The target is the regulatory protein RecX from Anaerolineae, or possibly one domain of it: MLQSKKRVADAIDYLQEQATLDAAYRRDDDIVHYEKIILVLKRMGYRRAVAYLKTEAAIWRAMKRKQEYDLYRVVLNMVLPPK

The starting design is a 94-residue minibinder: SKEEKKKKEKKKEKAIIKAAKAIRKIIQDVDDKYDDDDDDDDDDDEEEDEEYNKDMIKRLKDLKKKAKKDPKMSKEEAEFAIDVIDAMIEQFED

Modelled complex:
Amino acid sequence: MLQSKKRVADAIDYLQEQATLDAAYRRDDDIVHYEKIILVLKRMGYRRAVAYLKTEAAIWRAMKRKQEYDLYRVVLNMVLPPK
Amino acid sequence: SKEEKKKKEKKKEKAIIKAAKAIRKIIQDVDDKYDDDDDDDDDDDEEEDEEYNKDMIKRLKDLKKKAKKDPKMSKEEAEFAIDVIDAMIEQFED
């Protein structure tokens, strides 16, 4: 398995687990973000998916929406190569 | 007031969305330039593309300069646009 494909698969597993937990705790707003990110990771090529995630993080940062920004940063940290 | 706060947030949101559209065009232009899709090899995926990132940052900095000098943008609109552009540059510098 390619290293980037493994990192993406791990991110998808994480998001699916988070969506399951949030459904159990009735946090429906976050589920929409998880499903959207999963779709992006599955349907876009790696570089385009990363650019999309970076753009979303920048938008939420500028809107001062910390929870949304942090979600996109967590996903980015999972899919980007290790430092 | 609640109505004034809502109006201000809508103005801010519109300015941010407009800047995001300009950013997305830059992303498309850079993606087209580095037309490297189909990622068949681990070596291509081990590190971020340094040349791609440098070009992206350069274009974003140019957009920031244009926003600062744009006579069609109010000061408030320029500030919101610059906030988005700076946040975008931050994503590529890290």
């Amino acid at each position: 398995m390619l290293q980037s494909k493994k990192r993406v698969a791990d991110a998808i597993d994480y998001l699916q687990e988070q969506a399951t937990l949030d459904a159990a705790y009735r946090r429906d707003d976050d589920i929409v973000h998880y499903e959207k990110i999963i779709l992006v990771l599955k349907r876009m090529g790696y570089r385009r998916a990363v650019a999309y995630l970076k753009t979303e993080a920048a938008i939420w940062r500028a809107m001062k929406r910390k929870q949304e920004y942090d979600l996109y940063r967590v996903v980015l940290n999972m899919v980007l190569p290790p430092k | 007031s609640k109505e004034e706060k809502k109006k201000k947030e809508k103005k801010k949101e519109k300015a941010i969305i407009k800047a995001a559209k300009a950013i997305r065009k830059i992303i498309q232009d850079v993606d087209d330039k580095y037309d490297d899709d189909d990622d068949d090899d681990d070596d291509d995926d081990e590190e971020e593309d340094e040349e791609y990132n440098k070009d992206m940052i350069k274009r974003l900095k140019d957009l920031k300069k244009k926003a600062k000098k744009d006579p069609k943008m109010s000061k408030e609109e320029a500030e919101f646009a610059i906030d988005v552009i700076d946040a975008m540059i931050e994503q590529f510098e890290d």

The site is mostly helical, centred on the target's stretch from Arg47 to Met63, with Arg73 and residues near the N-terminus at its edges. Every structure and binding effect described here is predicted by computation rather than measured. Each round makes replacements in the binder's working design, the best version so far.

Q: What happens with D32Y in helix 1 and D42Y in the following loop?

A: The ranking hardly moves, so neither is kept. Asp32 grazes the target's Arg48, while Tyr32 has no lasting partner. Tyr42 trades faint N-terminal contacts for packing against the target's Tyr46 and Arg47 and a hydrogen bond to Arg47, yet the pair brings no net gain.

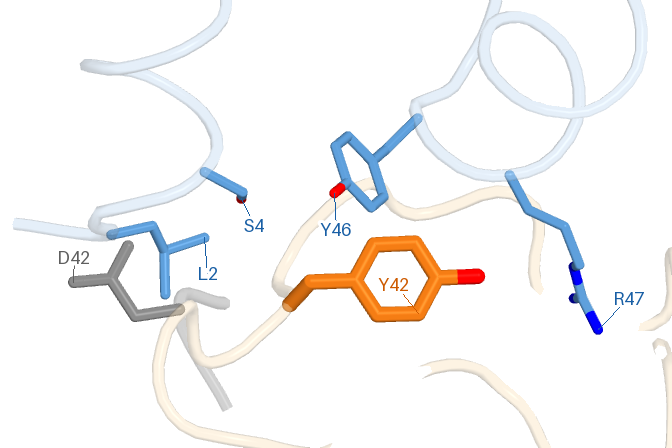
D42Y near target Tyr46 and Arg47, with the old binder overlaid on the new pose, the old side chain gray, the new one orange and target residues blue. Only one of the repeated predictions is pictured each time, with dashes for its possible hydrogen bonds; the text follows the consensus of the predictions, so the two can differ.

Q: How do E13K in helix 1 and D45E in the loop fare?

A: They are predicted to be harmless but no help, and are dropped. Glu13 and Lys13 both rest against the target's Met63, suggesting that charge matters little there. Glu45 only brushes the target's Gln3 and Ser4, where Asp45 has no steady contact.

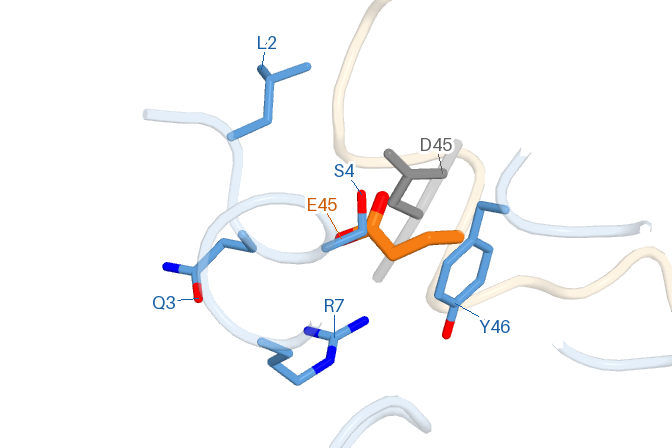
D45E near target Gln3, Ser4 and Arg7.

Q: Does lengthening a helix 1 side chain with D32E matter?

A: It ranks about the same, and Asp32 stays. Like tyrosine, glutamate loses the faint contact with the target's Arg48, which seems to contribute little at this stage.

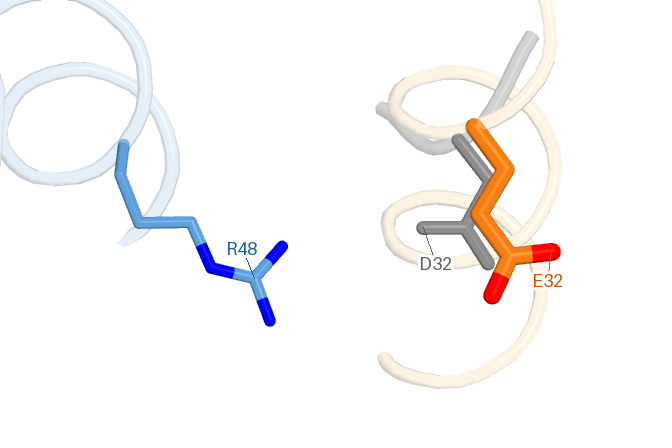
D32E near target Arg48.

Q: What does D31L do one position earlier?

A: It is predicted to boost binding and enters the working design. Asp31 scarcely reaches the target's Arg47 and Arg48, whereas Leu31 packs against both. Arginine has a hydrocarbon stem beneath its charged tip, which probably offers leucine a suitable surface.

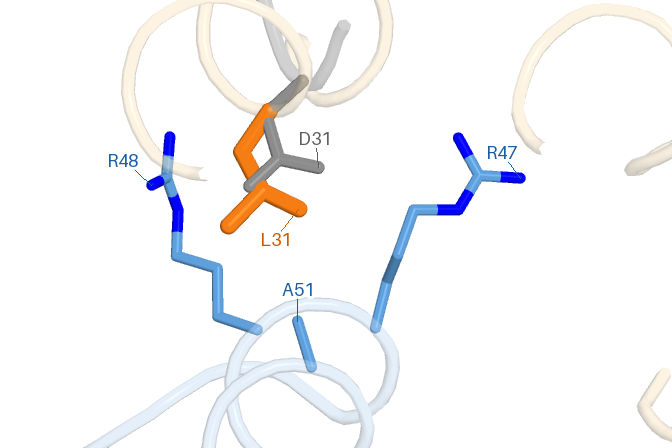
D31L beside target Arg47, Arg48 and Ala51.

Q: What follows from trimming a helix 1 side chain with I16A?

A: Predicted binding is about unchanged, so Ile16 remains. Isoleucine lies against the target's Ala62 and Met63, and alanine keeps only Met63. The binder shifts, bringing Leu31 onto the target's Ala51, which may compensate.

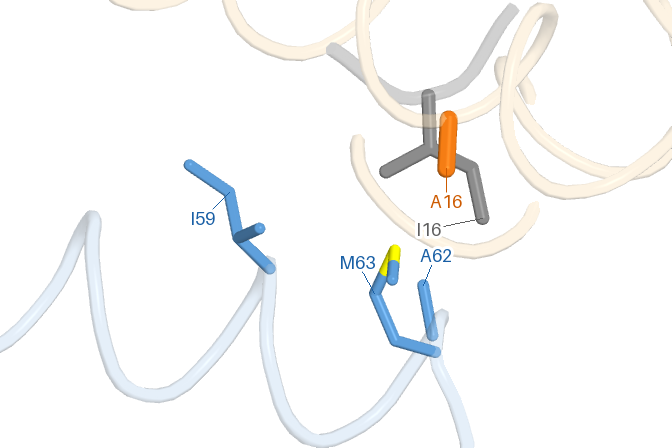
I16A near target Ile59, Ala62 and Met63.

Q: What is the effect of Q28D in helix 1 with D43N in the loop?

A: The design ranks higher, and both are carried forward. Gln28 only skims the target's Arg48, while Asp28 forms a salt bridge with it, and the binder's Asp35 loses its own bridge there. Position 43 has no steady contact either way, so the new bridge is a plausible cause, though neither replacement is tested alone.

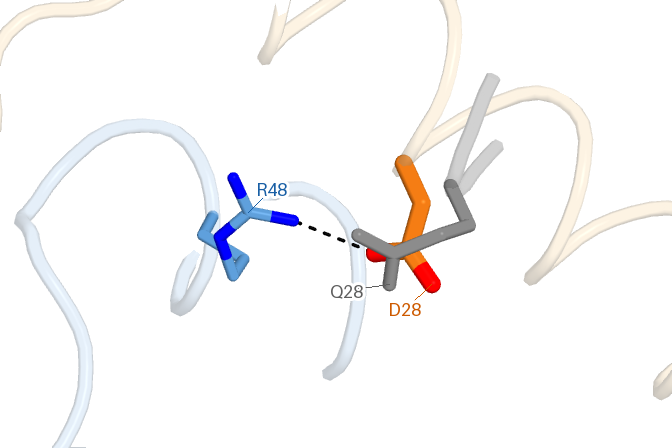
Q28D beside target Arg48.

Q: How does the design respond to R24L in helix 1?

A: It ranks about level, and Arg24 stays. Arginine leans on the target's Tyr52, leucine on its Thr55, apparently an even trade.

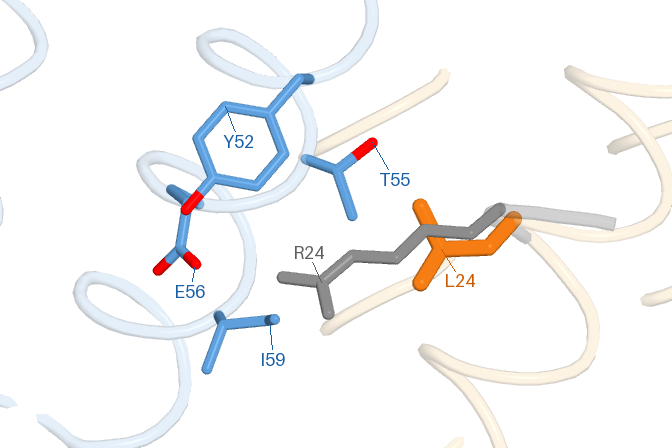
R24L near target Tyr52, Thr55 and Glu56.

Q: What about D44S in the loop?

A: The replacement is predicted to be harmless, though without benefit, and is not adopted. Asp44 hydrogen-bonds to the target's Ser4 and pairs with its Arg7, while Ser44 keeps neither interaction. These contacts may be worth little in a loop that is probably flexible and exposed to water.

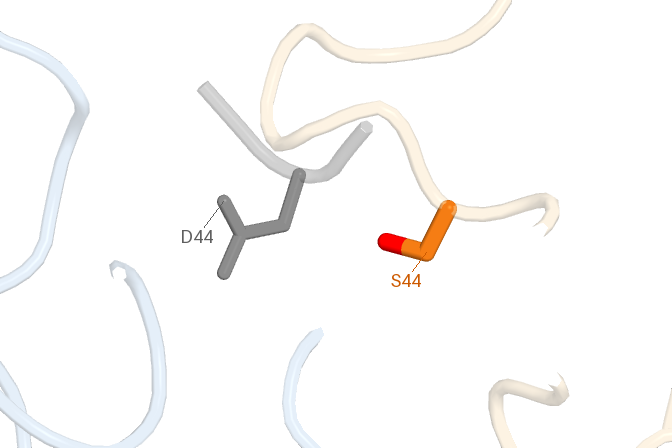
D44S, with the old binder overlaid on the new pose and no target residue near enough to draw.

Q: What do A87I and M88H do together in helix 3?

A: They make a poorer predicted binder and are discarded. Ile87 extends alanine's contact with the target's Ala58 to Arg61 and Ala62. His88 retains methionine's packing on the target's Lys54 and Thr55, adding Ala58 and a hydrogen bond to Thr55. However, the binder's Val84 leaves the target's Ala62, and its Gln91 loses hydrogen bonds to the target's Lys54 and Arg73. The new side chains may displace their neighbours.

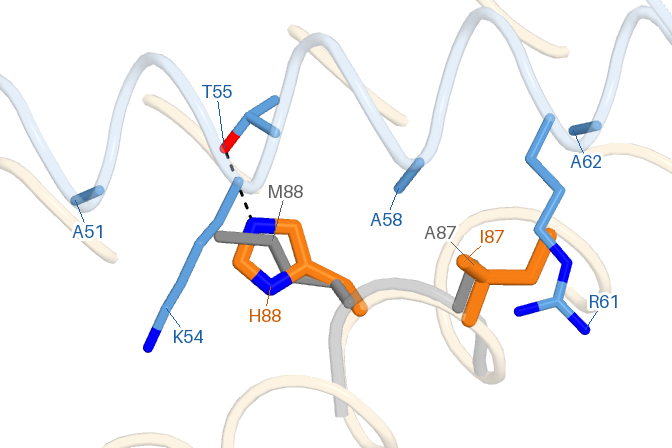
A87I and M88H near target Lys54, Thr55, Ala58, Arg61 and Ala62.

Q: Does removing one carbon with I23V in helix 1 make a difference?

A: The design ranks lower, so Ile23 stays. Both side chains merely graze the target's Thr55, so direct contacts do not explain this. The binder's Ile16 loses its packing on the target's Ile59, hinting at an indirect effect.

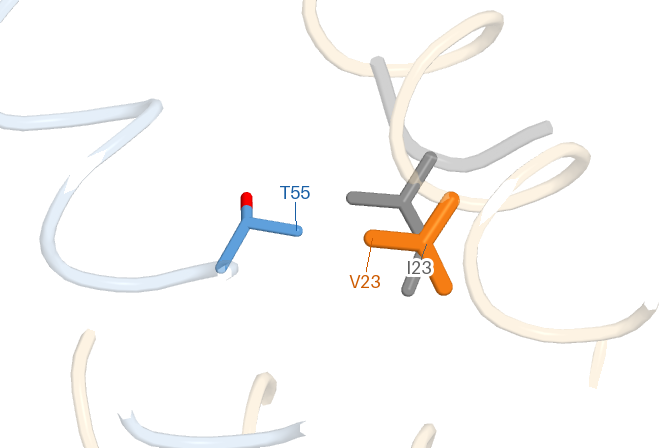
I23V near target Thr55.

Q: How do L31K and Y34R in helix 1 fare?

A: They are predicted to be very harmful and are dropped. Lys31 loses leucine's packing on the target's Arg47 and Arg48. Arg34 puts a positive charge near that same Arg47, which Tyr34 only brushes. Lost packing and repulsion probably both contribute, but their shares cannot be separated.

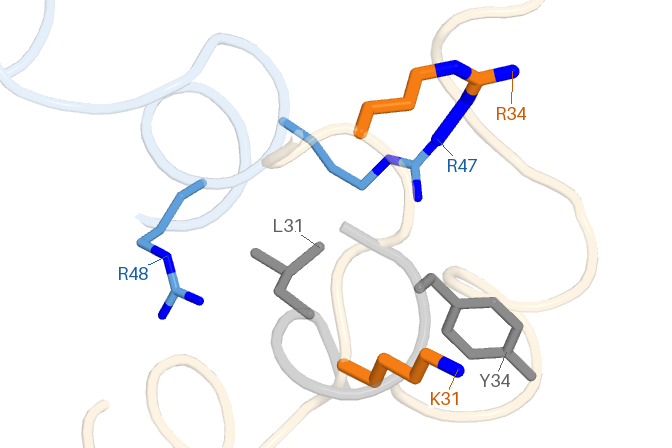
L31K and Y34R near target Arg47 and Arg48.

Q: What happens with K12H, earlier in helix 1?

A: It is predicted to diminish binding, so Lys12 remains. Lysine hydrogen-bonds to the backbone of the target's Ala62, whereas histidine makes no stable contact, perhaps because it is too short.

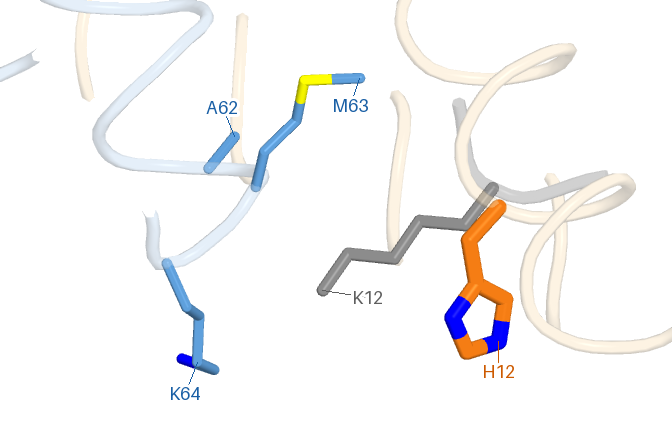
K12H near target Ala62, Met63 and Lys64.

Q: What comes of A20R in the middle of helix 1?

A: This better predicted binder becomes the working design. Arg20 preserves alanine's packing on the target's Ile59 and adds a salt bridge to its Glu56, so both stem and tip appear useful. The binder also shifts, bringing Ile27 and Asp28 into contact with the target's Tyr52.

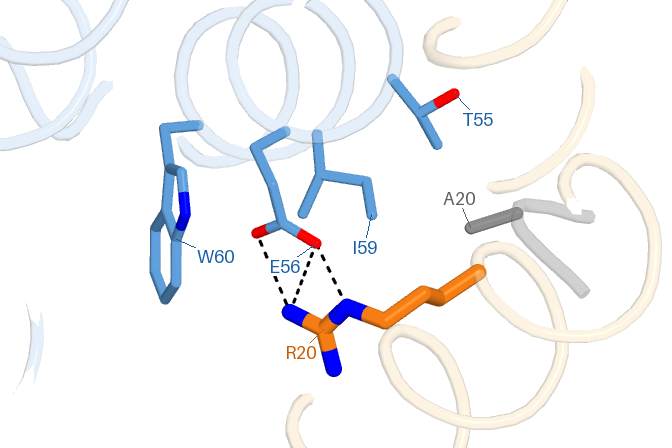
A20R beside target Glu56 and Ile59.

Q: What results from I16L in helix 1 with D94N at the C-terminus?

A: The design ranks far lower, and neither is kept. Leu16 retains isoleucine's contact with the target's Ile59 but loses Met63, while Asn94, unlike aspartate, makes a backbone hydrogen bond with the target's Lys83. The binder's Ile27 and Asp28 also leave the target's Tyr52. Since alanine is tolerated at position 16 in an earlier round, leucine's shape may fit this newer pose badly, or Asn94 may pull the binder askew.

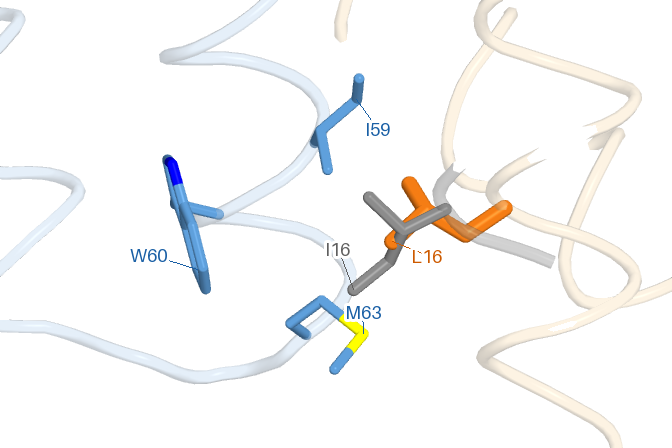
I16L near target Ile59, Trp60 and Met63.

Q: How does R24Y in helix 1 compare with the working design?

A: It is predicted to be harmful and is set aside. Arg24 now forms a salt bridge with the target's Glu56 besides lying against its Tyr52. Tyr24 adds packing on the target's Thr55 but offers Glu56 only a hydrogen bond, and neighbouring contacts loosen. The bridge is absent when leucine is tried, which may explain why losing arginine costs more now.

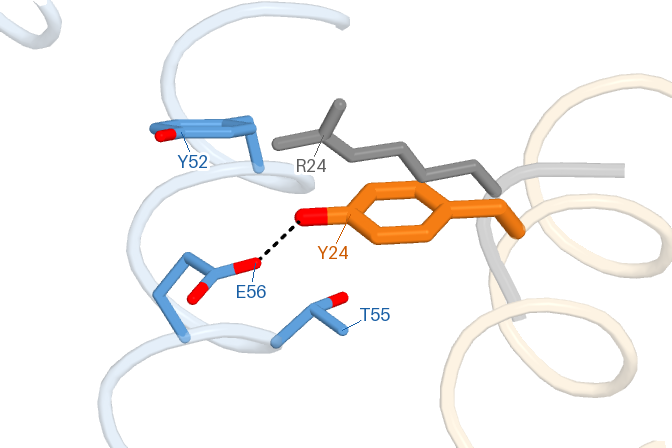
R24Y beside target Tyr52, Thr55 and Glu56.

Q: What does D83P do in helix 3?

A: It ranks lower, and Asp83 stays. Aspartate's slight contact with the target's Ala62 disappears, as does packing between the binder's Tyr52 and the target's Arg47. Proline cannot donate a backbone hydrogen bond, so a distorted helix is a likely cause.

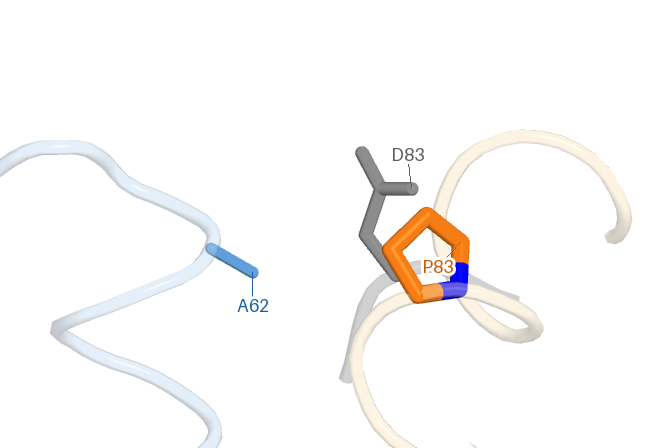
D83P near target Ala62.

The best design carries D31L, Q28D, D43N and A20R, and ranks far higher than the start, with a confidently predicted interface: SKEEKKKKEKKKEKAIIKARKAIRKIIDDVLDKYDDDDDDDDNDDEEEDEEYNKDMIKRLKDLKKKAKKDPKMSKEEAEFAIDVIDAMIEQFED

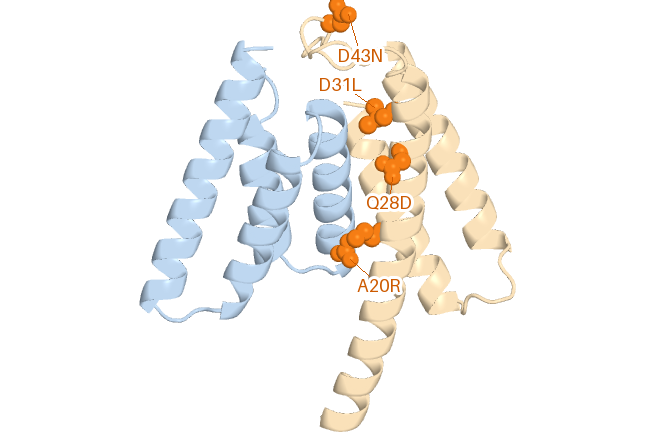
The final complex, with the target pale blue, the binder pale orange and side chains that differ from the start as orange spheres.

The predictions favor a binder whose helix 1 combines complementary charge with nonpolar packing. That means arginines at positions 20 and 24 facing the target's Glu56, an acid at 28 facing its Arg48, and leucine at 31 against its Arg47 and Arg48. They also favor keeping the binder's long Lys12, Ile23 near the target's Thr55, and, less certainly, Ile16 against the target's Ile59 and Met63.

On helix 3, the preferred arrangement has a small Ala87 and flexible Met88, with Gln91 hydrogen-bonding to the target's Lys54 backbone and Arg73. The loop contacts tested seem to matter less. The predictions argue against positive charge near the target's Arg47 and Arg48, proline within helix 3, and added bulk that wins new contacts at the expense of existing ones.